# Shaping a minibinder for a Bacteroidales redoxin domain-containing protein

Target, a redoxin domain-containing protein from Bacteroidales: MKTKYLLLSVVFAAFLSSSMPQGSHSLEIGSEAPAIELSSDAVIKNLDMLNGKYVLVNFWSAADARSRINNKRLADLSASLPADKIAFVSICTDTDTTIADEILKADNVPADIIYLSAADTTPQVTEDFQTETGLRSFLIDPFGNLSAVSPSNETINSKIFN

Starting minibinder, 91 residues: MTEKERKILKYLKEFLESIAEDFELSEEQKEKIKEIDKSLDKSLETGKPEEVLKEILEFLKDLPKDFEDAIKNNINFFIKLADEVLEEQKQ

Predicted complex (target, then binder):
């Protein structure tokens, strides 16, 4: 009698656990960050230069005022930090980058940043980083885990040097 | 209308929508954006950008001056793009 109820309880708990977090892309601090997958036609062939570093990623659009402000702020911050500790990846979600390229110049964004367009990444990247709910920035630690979402300069400095 | 001009009109439409979402605008300003949005759609259909660009320029230049400097820079950039298209039309 008691053994049957114990077995039933275990099975019920297993169903609840298997029906819970199906999304490995919840963007929770401490979880594995989504991969930045390059398309087969991308100009940059790999992102091996990011290995062993903090990775600061910003998603932006030419028509989105706040994401443009963040793009400049984070590019400047990254340029002021040790290149062996952090790399900045700017990902433009525009399908046509003609205006976005002019924006980078007008905003005085450093020309030597890692700049990826929608054509350089797979569609899975924008889905996994949930860009439809907002264009945000992410700090990824050297082990590939999400360390911060929309971090301030103070948060980035604290993570890198502590 | 050139392909560059078409892209600029599309980005101006999206930029006006971004400002309307992110900032508190007066009812008059919101109504003006709705009018400009209709004029943009018409301009994209007819291929004639001049009238809507003049409407956008007047609207952007008339916005409050108390925005953050970074937002003002975004507005000034789009003002510059619209002016460049209008100068090309005169030539």
């Amino acid at each position: 009698m008691k053994t049957k109820y114990l077995l039933l309880s275990v099975v019920f708990a297993a169903f609840l656990s298997s029906s819970m977090p199906q999304g490995s892309h919840s963007l929770e601090i401490g979880s594995e960050a989504p991969a930045i997958e390059l398309s087969s036609d991308a100009v940059i062939k790999n992102l091996d230069m990011l290995n062993g570093k903090y990775v600061l990623v910003n998603f932006w659009s030419a028509a989105d005022a706040r994401s443009r402000i963040n793009n400049k702020r984070l590019a400047d911050l990254s340029a002021s930090l040790p290149a062996d500790k952090i790399a900045f990846v700017s990902i433009c979600t525009d399908t046509d980058t003609t205006i976005a390229d002019e924006i980078l110049k007008a905003d005085n964004v450093p020309a030597d940043i890692i700049y990826l367009s929608a054509a350089d990444t797979t569609p899975q990247v924008t889905e996994d980083f949930q860009t439809e709910t907002g264009l945000r920035s992410f700090l990824i630690d050297p082990f590939g885990n999400l360390s911060a979402v929309s971090p301030s300069n103070e948060t980035i400095n604290s993570k890198i040097f502590n | 209308m050139t392909e560059k001009e078409r892209k600029i009109l599309k980005y101006l439409k999206e930029f006006l929508e971004s400002i309307a979402e992110d900032f508190e605008l007066s009812e008059e300003q919101k109504e003006k954006i709705k009018e400009i949005d209709k004029s943009l759609d018409k301009s994209l259909e007819t291929g004639k950008p001049e009238e809507v660009l003049k409407e956008i320029l007047e609207f952007l230049k008339d916005l409050p001056k108390d925005f953050e400097d970074a937002i003002k820079n975004n507005i000034n950039f789009f003002i510059k793009l619209a002016d460049e298209v209008l100068e090309e039309q005169k030539q």

The target site combines nonpolar residues, including Ala65, Ile69, Ile99 and Ile103, with charged ones such as Arg68, Asp96, Glu102 and Asp107. Two binder helices face it. On helix 1, Lys7 forms a salt bridge with target Asp96, Tyr11 hydrogen-bonds to target Asp94 and the Asp96 backbone, and Glu14 and Phe15 rest against target Ala63 and Ala65. On helix 4, Ala70 and Ile71 meet target Ile69, Asn74 hydrogen-bonds to target Arg68, and Phe77 covers target Glu102, Ile103 and Ala106.

All structures and outcomes here come from computation, and none has been measured in an experiment. Each candidate is made from, and compared with, the working design, meaning the best one so far.

## Helix 4 and the target's helices

Problem: What does Ala70Glu, on binder helix 4, do to binding?

Solution: The candidate is predicted to bind much more tightly and becomes the working design. Both alanine and glutamate lie against target Ile69, so the contacts do not explain the gain. A negative charge may suit a target helix bearing Arg66 and Arg68, although no salt bridge appears.

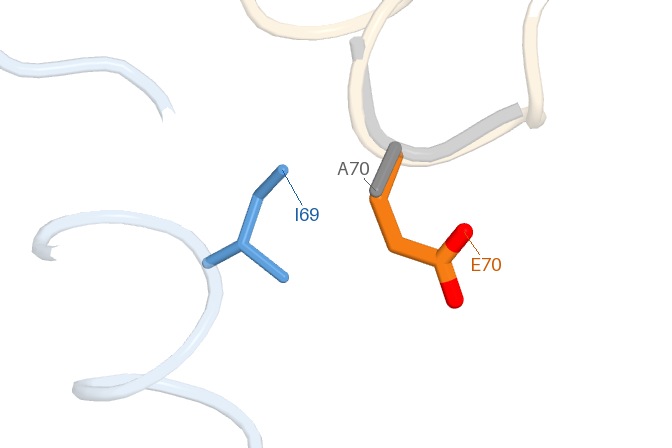
Ala70Glu beside target Ile69, with the old side chain gray, the new one orange and the target's residues blue. These views use one predicted model apiece and draw its polar contacts as dashes; the discussion ignores those that don't recur across predictions.

Problem: How does Phe77Trp, farther along helix 4, fare?

Solution: Predicted binding is much weaker, so Phe77 stays. Its ring nestles among target Arg68, Ile99, Glu102, Ile103 and Ala106, whereas the tryptophan candidate cannot be placed reliably on the target. The double ring is probably too bulky for this space.

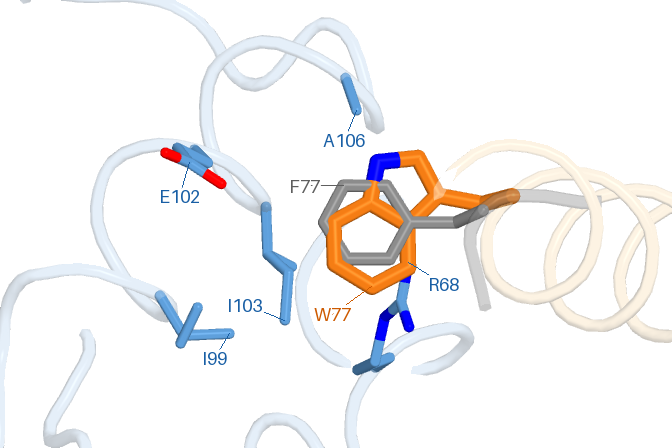
Phe77Trp with target Arg68, Ile99, Glu102, Ile103 and Ala106.

## Around target Asp64 and Arg68

Problem: What follows from Asp22Glu + Phe78Leu, on helices 1 and 4?

Solution: The pair is predicted to bind much more weakly and is set aside. In the working design, Asp22 sits near the like charge of target Asp64, and Phe78 only grazes target Ala62, Ala63 and Arg68. The candidate has no dependable bound structure, and neither replacement can be blamed separately.

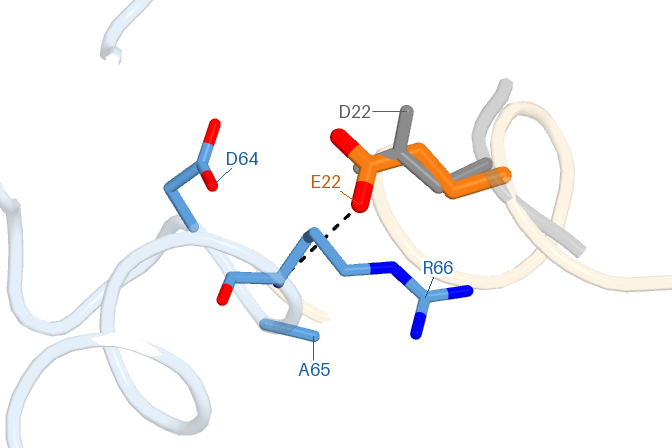
Asp22Glu with target Asp64, Ala65 and Arg66.

Problem: How does Lys7Leu + Asn74Gln, on the same two helices, compare?

Solution: It is predicted to bind more tightly, and both replacements are carried forward. Leu7 still touches target Asp96 but gives up the salt bridge. Gln74 keeps asparagine's packing against target Ala65 and Arg68 and adds a hydrogen bond to the Ala65 backbone. Binder Tyr11 loses its bond to target Asp94. This candidate alone cannot show which replacement helps.

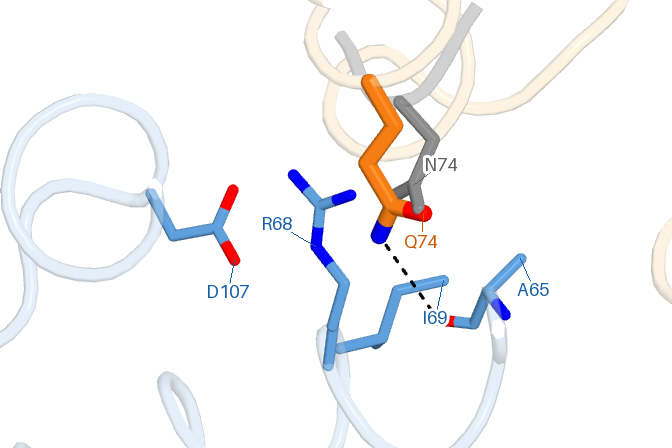
Asn74Gln with target Ala65, Arg68, Ile69 and Asp107.

Problem: What happens with Gln74Asn, which leaves Leu7 in place?

Solution: The binder is expected to hold more weakly, and Gln74 remains. Asparagine hydrogen-bonds to target Arg68 instead of the Ala65 backbone, and binder Tyr11 regains its bond to target Asp94. This reversal isolates a benefit of glutamine, whose extra methylene group probably positions the amide better.

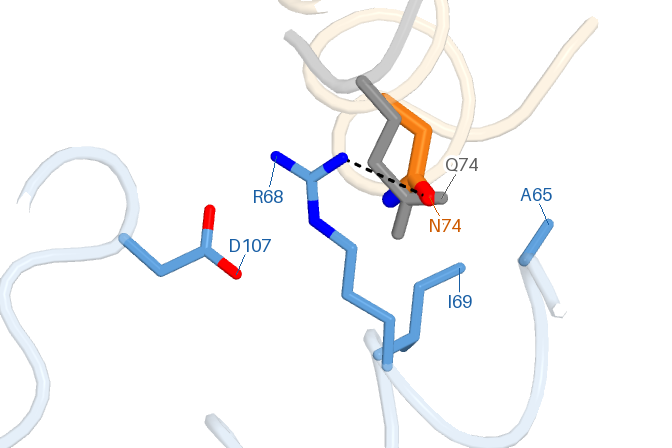
Gln74Asn with target Ala65, Arg68, Ile69 and Asp107.

Problem: What does an aromatic replacement, Gln74Tyr, do here?

Solution: It is predicted to bind much more weakly and is dropped. Glutamine fits against target Ala65 and Arg68, but with tyrosine no convincing bound arrangement emerges. A rigid ring may not fit where the slender amide does.

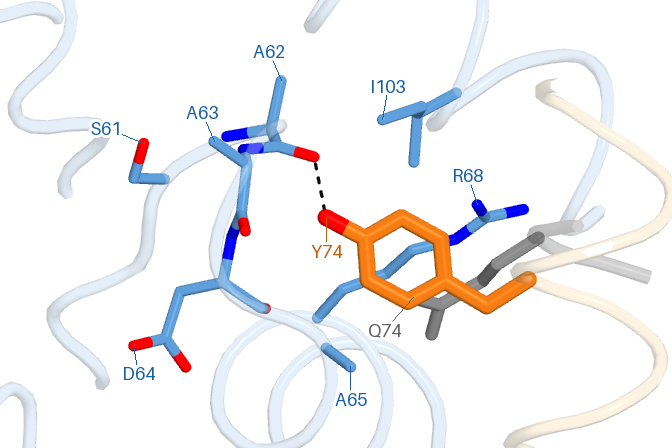
Gln74Tyr with target residues Ser61 through Ala65, Arg68 and Ile103.

## Helix 1 and target Ala63 to Arg66

Problem: How does Phe15Tyr, which adds a hydroxyl on helix 1, affect binding?

Solution: Tighter binding is predicted, and Tyr15 joins the working design. Phenylalanine touches target Ala63, while tyrosine spreads across Ala63, Asp64 and Ala65 and makes a backbone-to-backbone hydrogen bond with Ala63. That bond does not use the hydroxyl, which suggests the helix settles differently. Binder Lys4 also gains contact with target Ile99 and a salt bridge to Glu102, although binder Phe23 and Gln74 lose hold of target Ala65.

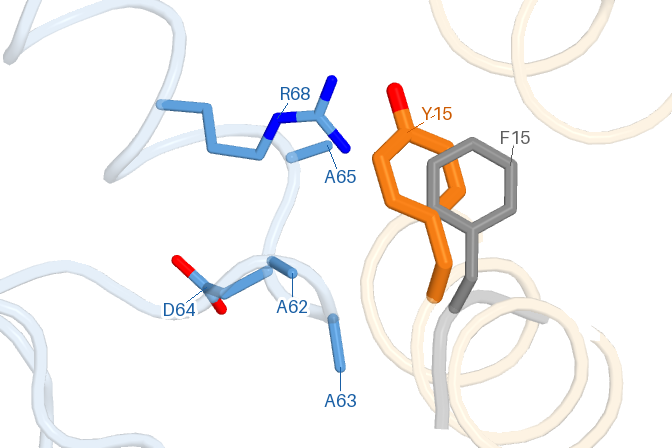
Phe15Tyr with target Ala62, Ala63, Asp64, Ala65 and Arg68.

Problem: What comes of removing a helix 1 side chain with Asp22Gly?

Solution: The candidate is predicted to bind more weakly, so Asp22 stays. Glycine removes the like charge near target Asp64 and preserves the backbone hydrogen bond to target Arg66. However, binder Lys4 loses target Ile99 and Glu102. Glycine's flexibility may loosen the helix enough to outweigh any relief from repulsion.

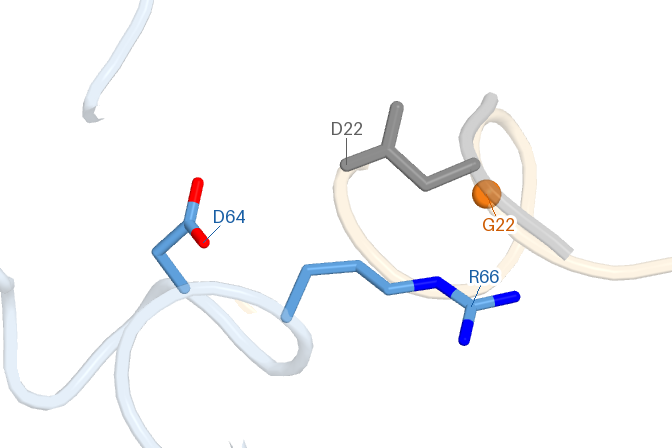
Asp22Gly with target Asp64 and Arg66.

## Helix 4 and neighboring helix 3

Problem: How does Glu70Trp, on helix 4, fare?

Solution: Weaker binding is predicted, and Glu70 is retained. Tryptophan keeps the contact with target Ile69 and extends to Lys72 and Asp107. Yet two hydrogen bonds of the working design disappear, from binder Tyr15 to target Ala63 and from binder Gln74 to target Asp107. The added surface apparently fails to repay those losses and the missing charge.

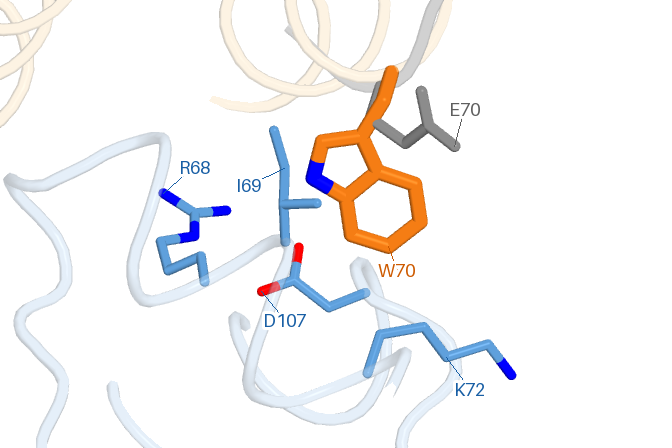
Glu70Trp with target Arg68, Ile69, Lys72 and Asp107.

Problem: What is the effect of Val52Ala + Asp62Lys, both on binder helix 3?

Solution: Predicted binding is about the same, and the working design stands. Neither position keeps a lasting contact with the target before or after, which probably explains why even a charge reversal matters little.

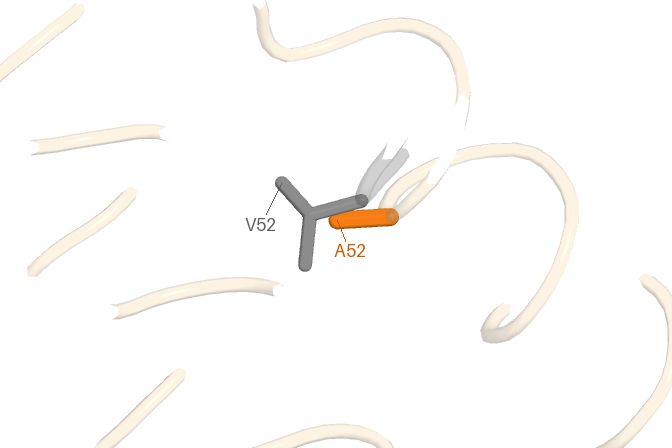
Val52Ala, with no target residue near enough to be drawn.

Problem: With Tyr15 now present, what does Gln74Asn do?

Solution: The candidate is predicted to bind much more weakly and is discarded. Both amides lie against target Arg68, but glutamine hydrogen-bonds to target Asp107, while asparagine bonds to Arg68. Binder Lys4 and Phe78 also lose their packing with target Ile99 and Ile103, respectively. Reach again seems important, although glutamine's partner has changed.

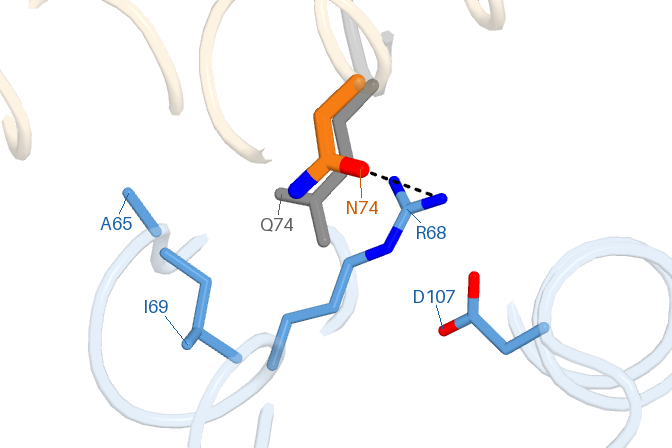
Gln74Asn among target Ala65, Arg68, Ile69 and Asp107.

Problem: How does Asp22Asn + Gln74Asp, moving a negative charge from helix 1 to helix 4, compare?

Solution: Much weaker binding is expected, and neither replacement is kept. Asn22 preserves the backbone bond to target Arg66. Asp74 gains a salt bridge with target Arg68, but puts a like charge beside target Asp107, formerly a hydrogen-bond partner. That repulsion is a plausible cause, though the two replacements are not separated.

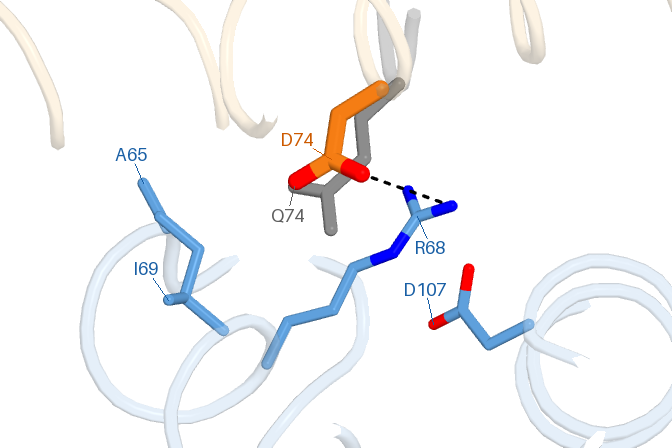
Gln74Asp with target Ala65, Arg68, Ile69 and Asp107.

Problem: What follows from Asp62Lys + Pro64Lys, on binder helix 3 and the loop after it?

Solution: Binding is predicted to be essentially unchanged, so the pair is not adopted. The old and new residues all lack a stable contact with the target. Shifts elsewhere may cancel out: binder Asn73 and Gln74 gain hydrogen bonds to the target backbone, while binder Lys4 loses its salt bridge.

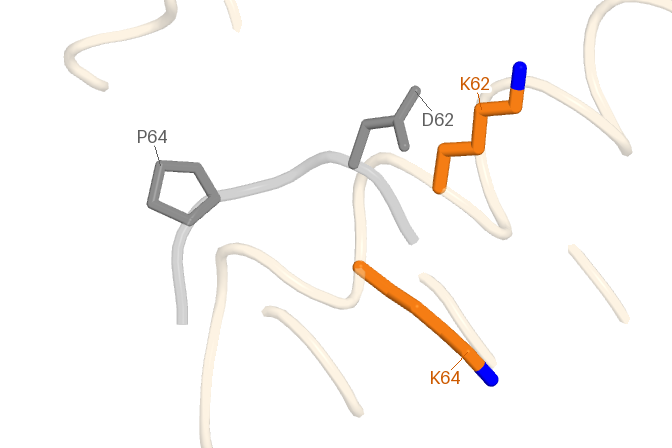
Asp62Lys + Pro64Lys, with no target residue close enough to show.

Problem: What happens on helix 4 with Gln74Tyr + Phe77Tyr?

Solution: This candidate is predicted to bind much more weakly and is set aside. Position 74 trades target Arg68 and Asp107 for Ile69. Position 77 keeps target Ala106 but loses Glu102 and Ile103. Binder Phe78 and Leu81 also leave their isoleucine partners, suggesting that the two tyrosines together displace the helix.

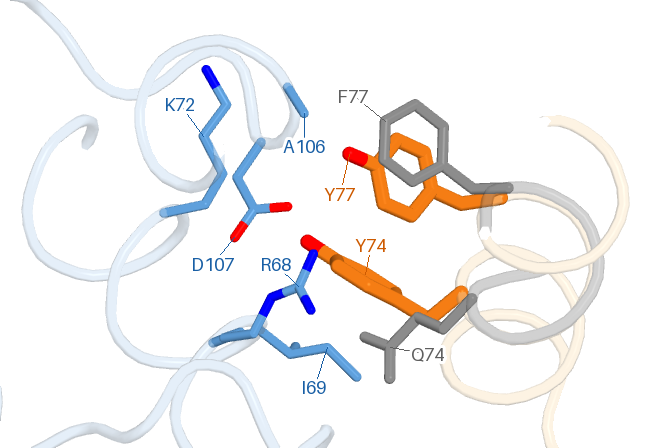
Gln74Tyr + Phe77Tyr, with the old binder laid onto the new pose, beside target Arg68, Ile69, Lys72, Ala106 and Asp107.

Problem: How does the nonpolar replacement Phe77Leu fare?

Solution: It binds more weakly in the prediction, and Phe77 stays. Leucine reaches target Ile103 and Ala106 but not Glu102, and the hydrogen bonds from binder Tyr15 and Gln74 are lost. Taken with the tryptophan result, this suggests a surface matched to phenylalanine's size and flat shape.

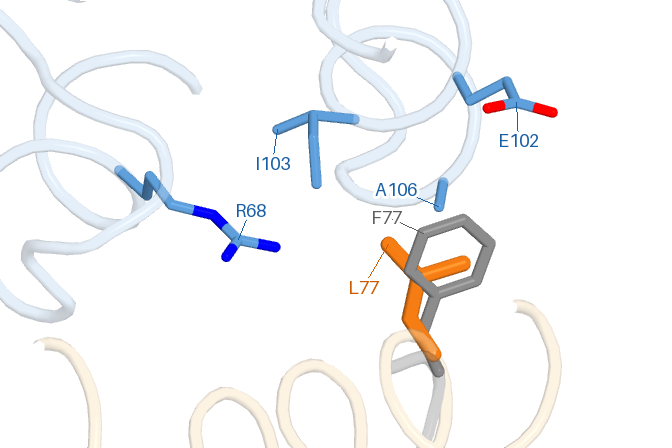
Phe77Leu with target Arg68, Glu102, Ile103 and Ala106.

Problem: What does Gln74Glu, an acid of the same length, do?

Solution: Predicted binding is much weaker, leaving Gln74 in place. Glutamate lies against target Ala65, Arg68 and Ile69 and bonds to the Ile69 backbone, but the bond to target Asp107 is gone. Length alone seems insufficient: a carboxylate cannot donate a hydrogen bond as an amide can, and it may be repelled by that aspartate.

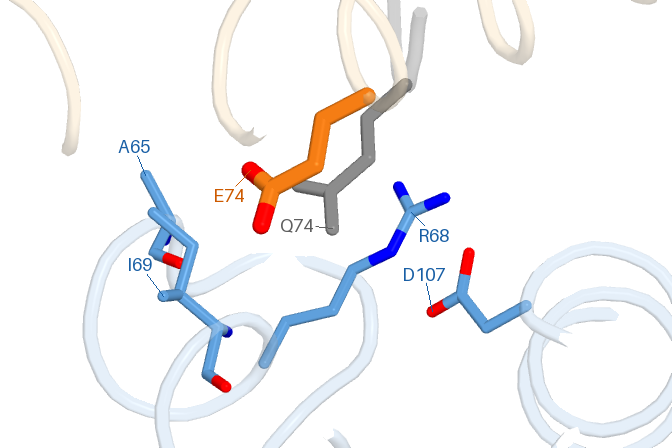
Gln74Glu with target Ala65, Arg68, Ile69 and Asp107.

## Helix 1 and the target's Asp96 loop

Problem: How does Lys4Tyr + Leu7Ser, near the start of helix 1, compare?

Solution: The pair is predicted to bind more weakly and is not kept. Tyr4 merely brushes target Thr98, whereas lysine lies along target Ile99 and pairs with Glu102. Ser7 exchanges leucine's packing against target Asp96 for a hydrogen bond, and binder Tyr15 loses its backbone bond. The losses probably outweigh the gains, but each replacement's share is unknown.

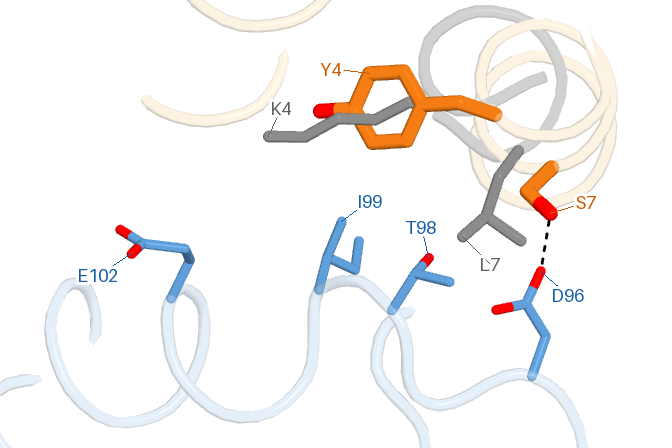
Lys4Tyr + Leu7Ser with target Asp96, Thr98, Ile99 and Glu102.

## The whole interface

The best design overall carries Lys7Leu + Phe15Tyr + Ala70Glu + Asn74Gln. It is predicted to bind much more tightly than the starting design, and its interface is modelled with confidence.

Final sequence: MTEKERLILKYLKEYLESIAEDFELSEEQKEKIKEIDKSLDKSLETGKPEEVLKEILEFLKDLPKDFEDEIKNQINFFIKLADEVLEEQKQ

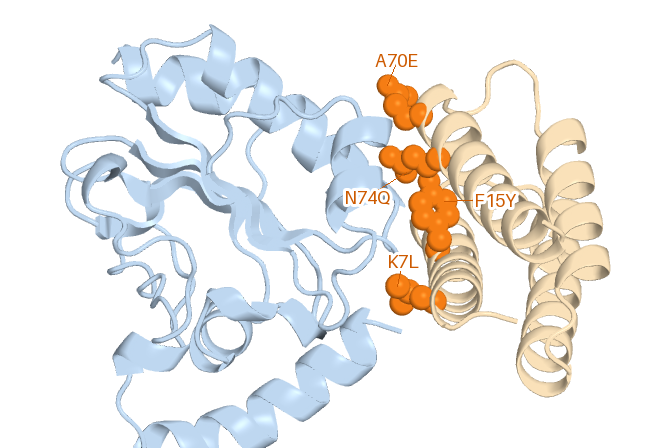
The final complex, with the target pale blue, the binder pale orange and the side chains that differ from the start as orange spheres.

On binder helix 4, the predictions favor glutamate at 70 beside target Ile69, glutamine's long neutral amide at 74 between target Arg68 and Asp107, and phenylalanine at 77 over target Glu102, Ile103 and Ala106. Binder Ile71, Phe78 and Leu81, along with loop residue Phe23, add nonpolar contacts with the target's isoleucines.

On helix 1, they favor tyrosine at 15 along target Ala63 to Ala65, and aspartate over glycine at 22. Binder Lys4 pairs with target Glu102, Leu7 and Tyr11 cover the target's Asp96 loop, and Ser18 bonds to the target's Ala65 backbone, though none of these is tested alone.

The predictions argue against shorter, acidic or aromatic side chains at 74, larger or smaller ones at 77, and tryptophan at 70. The replacements tried away from the interface bring no predicted gain, and a new contact is best judged alongside the existing ones it disturbs.